A binder for this site on an Hpt domain-containing protein from Alphaproteobacteria has to cover a largely nonpolar stretch of helix and loop while accommodating the acidic side chains around it. Every effect on binding described here, like every structure, came from computation rather than experiment.

Target sequence: MSISPRALERMKELIGGDETVLAEILQSFIDEAEPLAEAVLAAARDGRLDLLGRAAHTIKSSARDFGDAEFAELCAAIEFGSKHGALVDAMESSQLIARGCLTLKEELAAYIGRELNGETT

Starting binder, an 88-residue miniprotein: DEEEEEEEDEEEYREIIDELIADLLIYLRFLGRTFRKKGKFSREDEREFLNFVNKIEKLRDMGLPPEEKKEFLEEILEDLEEFVEKLQ

Predicted complex (target, then binder):
């Protein structure tokens, strides 16, 4: 799954084309991606489905903002399963979310470098 | 006005129930993919899974009061929890 360049261009348009502000928004997630991934894995390891569900909810919101609809649906499904006692495999679910979170981080960093840091502007 | 407030509260509650139904359908799509990928569906399990999907889709499309939809959803969620536990 991957971010949507269209979603990021729409975000840029909404803030008046300000690429510095856009980069700051994207960097905020990048800075939190590894702590979120670690929190998800720790929650599953500790049997804390409440924490797993909360982390999935937070990551779902970010995935939606960046237009990664498939990753957002994965997060939504795991959040639902955690909340309603129907989670398929908490450790595997946490690994899927953690991997997706780090992939999203890498894609956002590449987008910033390619599109926002003056090489094309 | 209590009548307007009750009407707005009922509409808000209906929206909450509709969102729960939509979220459940997203979850069922994920569940189906996961169990099929892992080879955990027998023919009977596949049929039971599709029955969950059918029940939720019918419930989504029915014009029932949200309280009745909630009652059906609670029963379905209990059954779903047991189904998932059985297959893990």
């Amino acid at each position: 799954m991957s971010i949507s360049p269209r979603a990021l261009e729409r975000m840029k348009e909404l803030i008046g084309g300000d690429e510095t502000v856009l980069a700051e928004i994207l960097q905020s997630f990048i800075d939190e991606a590894e702590p979120l991934a670690e929190a998800v894995l720790a929650a599953a390891r500790d049997g804390r489905l409440d924490l797993l569900g909360r982390a999935a909810h937070t990551i779902k919101s970010s995935a939606r903002d960046f237009g990664d609809a498939e990753f957002a649906e994965l997060c939504a499904a795991i959040e639902f399963g955690s909340k309603h006692g129907a989670l398929v495999d908490a450790m595997e679910s946490s690994q899927l979310i953690a991997r997706g979170c780090l992939t999203l981080k890498e894609e956002l960093a590449a987008y910033i470098g390619r599109e926002l840091n003056g090489e094309t502007t | 006005d209590e009548e307007e407030e009750e009407e707005e509260d009922e509409e808000e509650y209906r929206e909450i129930i509709d969102e729960l139904i939509a979220d459940l359908l997203i979850y069922l799509r994920f569940l189906g993919r996961t169990f099929r990928k892992k080879g955990k569906f027998s023919r009977e399990d596949e049929r039971e899974f599709l029955n969950f999907v059918n029940k939720i889709e019918k419930l989504r499309d029915m014009g029932l009061p949200p309280e009745e939809k909630k009652e059906f959803l609670e029963e379905i969620l209990e059954d779903l929890e047991e189904f998932v536990e059985k297959l893990q």

The binder's first helix lay across target E73, A77 and F80, while its third helix and C-terminus reached the target loop containing A86, L87 and V88. Each mutant was made from, and compared with, the best design so far, termed the parent. Mutations always refer to the binder.

## Mutant 1

With Y27E/F30I/V84Y applied, predicted binding was greatly reduced, and no reliable complex emerged. Binder Y27 had covered target A77, F80 and G81 and hydrogen-bonded to the A86 backbone, while F30 and V84 made nonpolar contacts. Glutamate seemed ill suited to that surface, although the mutations were not separated.

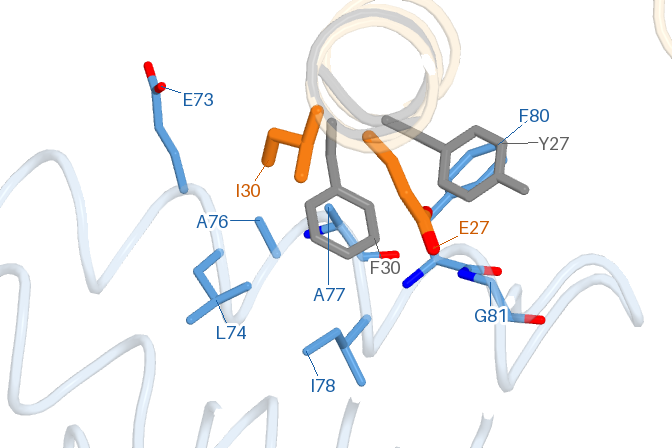
F30I and Y27E are laid onto the parent's pose near target L74, A77 and F80, with old side chains gray, new ones orange and target residues blue. In every panel, a dashed line is a polar contact in that particular model; some don't hold up in repeat predictions, and the text doesn't count them.

## Mutant 2

The modelled grip of I26N/F35L/V84L was far looser than the parent's. The original side chains had rested against target E73, V88 and A86, respectively. With no dependable model, the loss could not be assigned among them.

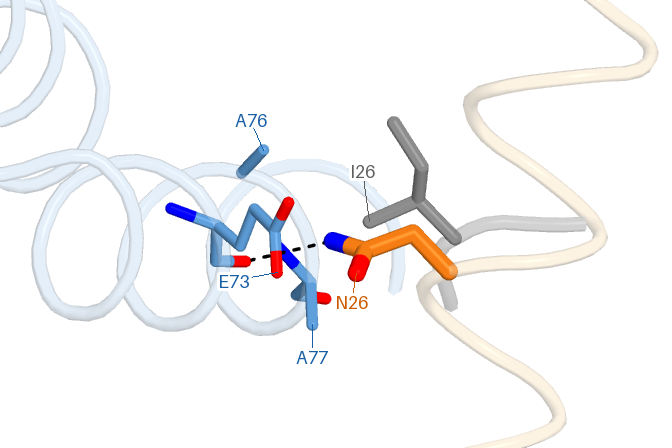
I26N is shown beside target E73, A76 and A77.

## Mutant 3

F30K/F35M/L77Y was predicted to perform far worse than the parent, and its placement was uncertain. Lysine brought a charge where binder F30 had met target L74, A77 and I78, a plausible cost, but the residues touching target V88 and F80 changed too.

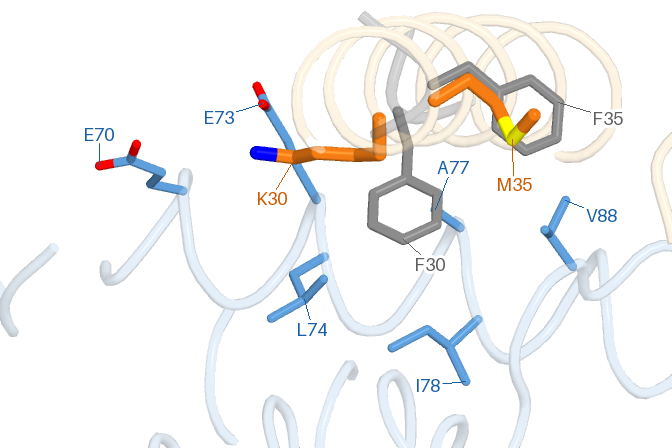
F30K and F35M are shown with target L74, A77, I78 and V88.

## Mutant 4

When V84I was introduced, computed binding went down and the complex became uncertain. Valine, in the third helix, had touched target A86, where there may have been little room for an extra carbon.

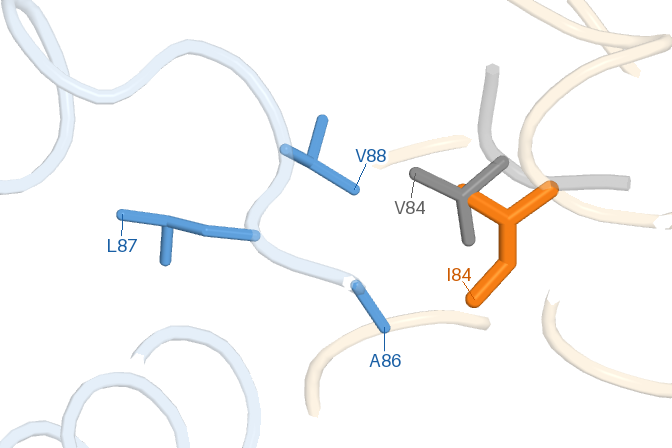
V84I is shown near target A86, L87 and V88.

## Mutant 5

With L20V/Y27H/V84I applied, expected binding was sharply reduced, leaving no trustworthy arrangement. V84I had already been unfavorable alone; shrinking binder L20 and Y27, both of which touched target F80, may have compounded it.

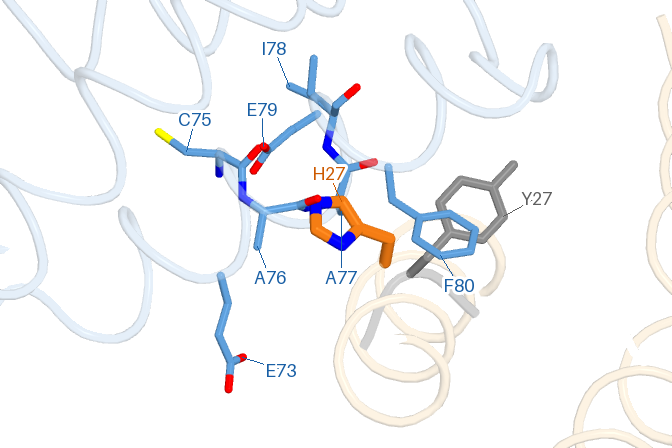
Y27H is overlaid on the parent's pose near target A76, A77 and F80.

## Mutant 6

The predicted grip of F30V was tighter than before, and this mutant became the parent. Valine kept the contacts with target L74 and A77, gave up I78 and reached E73. A compact nonpolar group apparently fitted this helical face better than a ring, even though binder K38 lost its salt bridge to target D89.

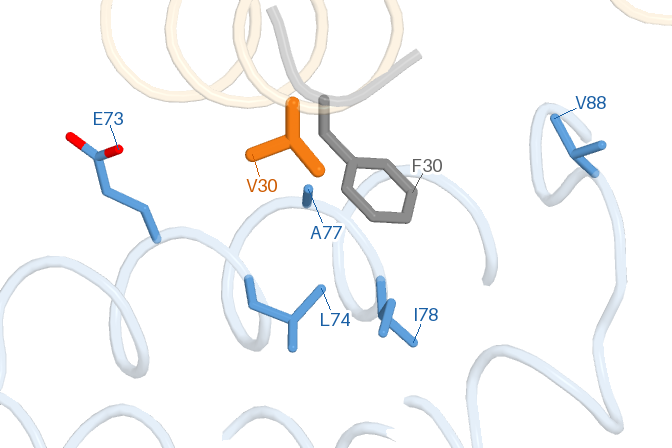
F30V is shown against target E73, L74, A77 and I78.

## Mutant 7

Y27F performed far worse than the parent in the calculation and could not be placed reliably. Only the hydroxyl was removed, suggesting that its hydrogen bond to the target A86 backbone helped to locate the binder.

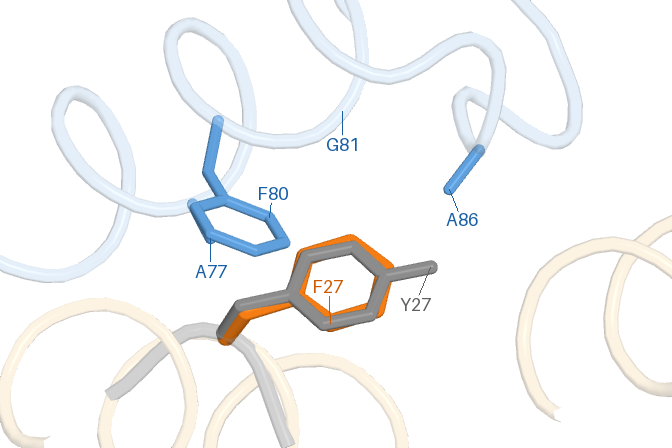
Y27F is shown with target A77, F80, G81 and A86.

## Mutant 8

When K37R was introduced, predicted binding stayed about level, and the parent was retained. Neither lysine nor arginine made a persistent contact with the target from this first-helix position.

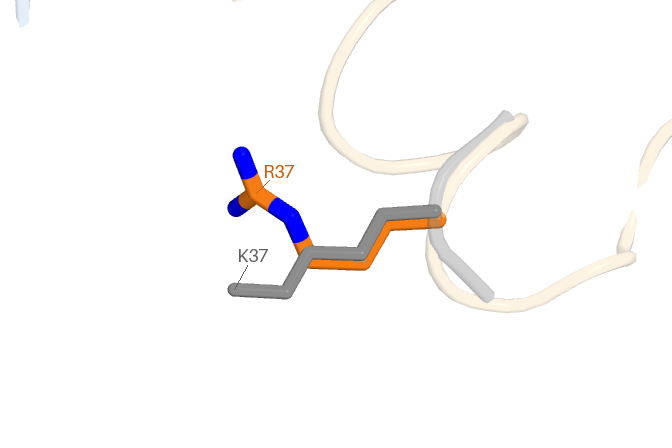
K37R is shown with no target residue close enough to draw.

## Mutant 9

With V30S applied, modelled binding was reduced. Valine had fitted against target E73, L74 and A77, whereas serine only grazed A77. The smaller, polar side chain probably left this patch poorly covered.

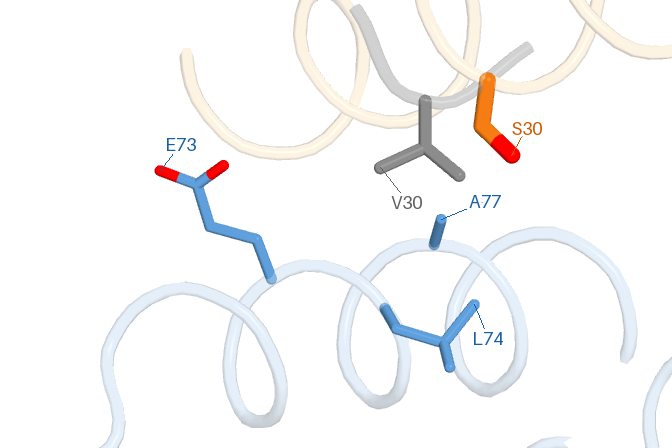
V30S is shown beside target E73, L74 and A77.

## Mutant 10

The computed grip of K38M was looser than the parent's. Methionine still lay against target E92 but could not form lysine's salt bridge, implying that charge mattered at this end of the first helix.

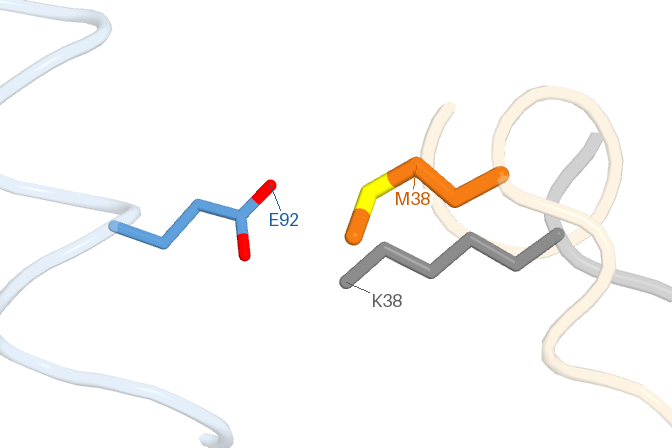
K38M is shown next to target E92.

## Mutant 11

D23V/R29Y/R33Y was expected to perform far worse than the parent, and gave no credible complex. Binder D23 had touched target F80, R29 had paired with target E73, and R33 had brushed the same glutamate. Removing both positive charges there may have contributed.

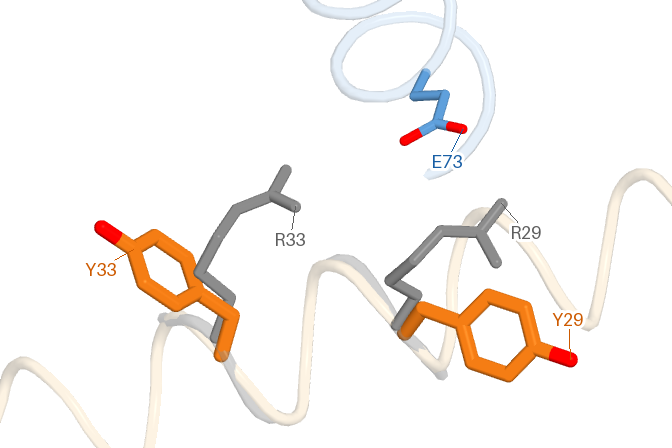
R29Y and R33Y are superimposed on the parent's pose near target E73.

## Mutant 12

When L20M/R29N/V30I was introduced, predicted binding fell steeply and the binder's position was unresolved. Asparagine could not reproduce the salt bridge to target E73, but the side chains facing target F80 and L74 also changed, so the cause remained open.

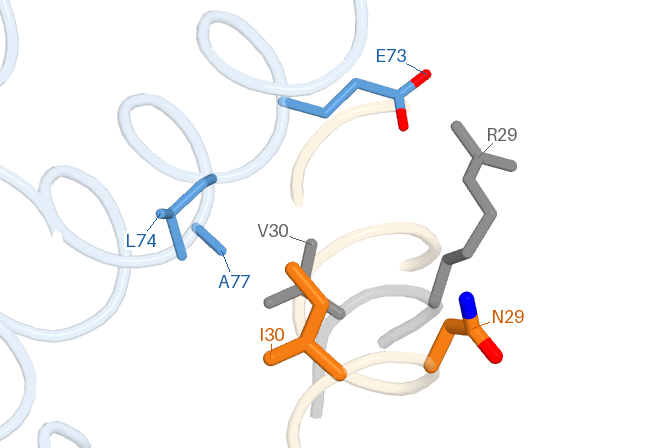
V30I and R29N are shown with target E73, L74 and A77.

## Mutant 13

With Y27W applied, computed binding was greatly reduced, with no well-defined complex. The bulkier indole presumably could not both cover target A77 and G81 and reach the A86 backbone as tyrosine had.

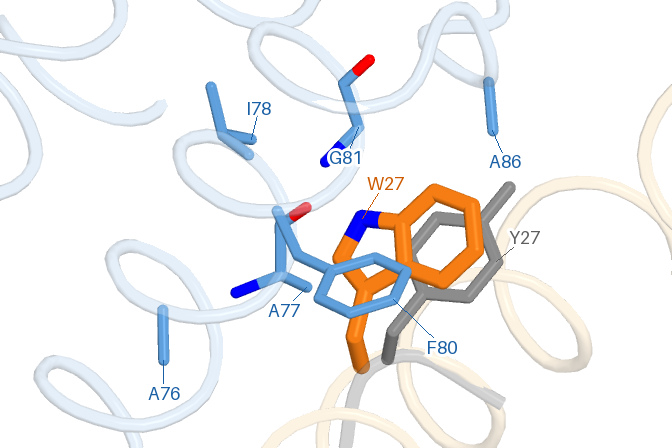
Y27W is laid onto the parent's pose near target A77, F80, G81 and A86.

## Mutant 14

The predicted grip of D23L was far looser than before, and its docking was unreliable. Aspartate had lain against target F80, which might seem a natural partner for leucine. The contacts did not explain this result.

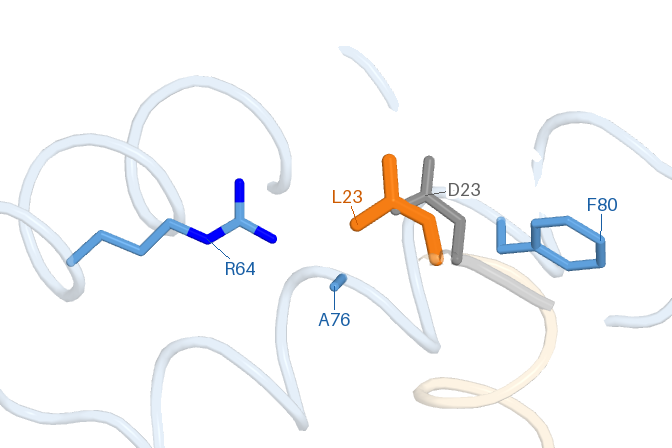
D23L is overlaid on the parent's pose near target R64, A76 and F80.

## Mutant 15

L24F/T34Q/F35L was predicted to perform far better than the parent, and replaced it. Binder F24 met target F80 as leucine had, now allowing ring-to-ring contact. Q34 lightly touched target L74 and L96, where threonine had by then no stable partner, and L35 gave up phenylalanine's contact with target V88. The aromatic pairing was a plausible benefit, but none of these mutations was tested alone.

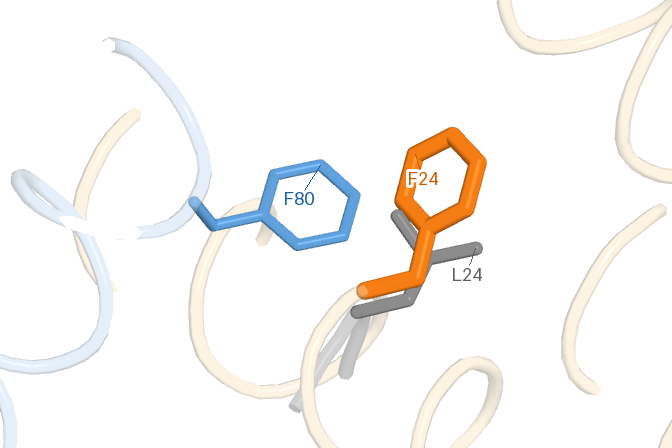
L24F is shown against target F80.

## Mutant 16

When I26A/Y27F/S42T was introduced, modelled binding went down. The binder shifted, bringing A26 against target A77 as well as E73. F27 kept tyrosine's nonpolar contacts and added target L87 but lacked the hydrogen bond, while binder position 42 stayed clear of the target.

Binder E19 gained a salt bridge to target R64, L20 a contact with target F80, and Q34 a hydrogen bond to target S93. These apparently did not offset the losses, which included the bridge from binder K38 to target E92 and the contacts of binder L80 and V84 with target A86.

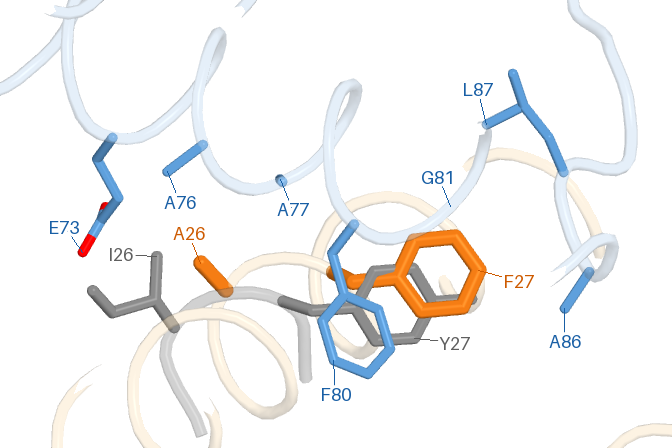
Y27F and I26A are shown with target E73, A77, F80, A86 and L87.

## Mutant 17

With D18E/K37R/L73I applied, predicted binding was greatly reduced. Binder R37 gained a salt bridge to target E92, while binder positions 18 and 73 made no lasting contact before or after. However, binder V84 left target A86, and Q88 lost its hydrogen bond to the target L87 backbone and its contact with V88. The new ion pair seemingly could not compensate for this loosening at the loop.

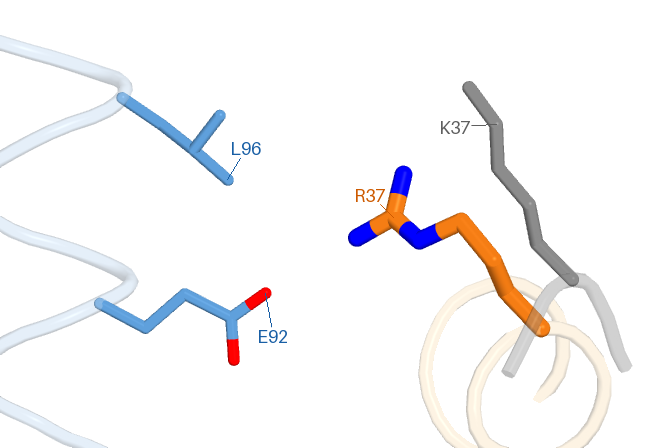
K37R is shown near target E92 and L96.

## The resulting design

The best design was mutant 15, carrying L24F/F30V/T34Q/F35L. It was predicted to bind far better than the starting design, with a confidently modelled interface.

Final sequence: DEEEEEEEDEEEYREIIDELIADFLIYLRVLGRQLRKKGKFSREDEREFLNFVNKIEKLRDMGLPPEEKKEFLEEILEDLEEFVEKLQ

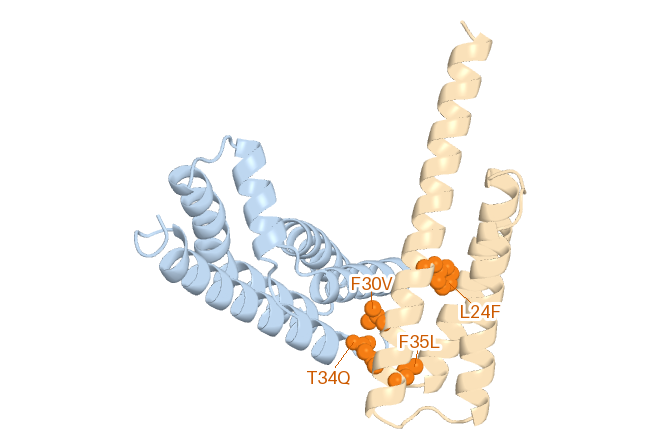
The final complex is shown with the target pale blue, the binder pale orange and the side chains that differ from the start as orange spheres.

The predictions favored tyrosine at binder position 27, covering target A77, F80 and G81 and hydrogen-bonding to the A86 backbone, and a compact nonpolar valine at position 30 against target L74 and A77. Binder D23, F24 and L77 surrounded target F80, although F24 was supported only in combination with Q34 and L35. Binder L80, V84 and Q88 held the target loop.

At the edges, the models favored positive side chains: binder R29 and R33 against target E73, beside the contact made by I26, and K38 against target E92, the only one of these charges removed on its own. They disfavored phenylalanine or tryptophan at binder position 27, serine or the original ring at 30, leucine at 23, methionine at 38 and isoleucine at 84, as well as new contacts gained at the expense of those with the target loop.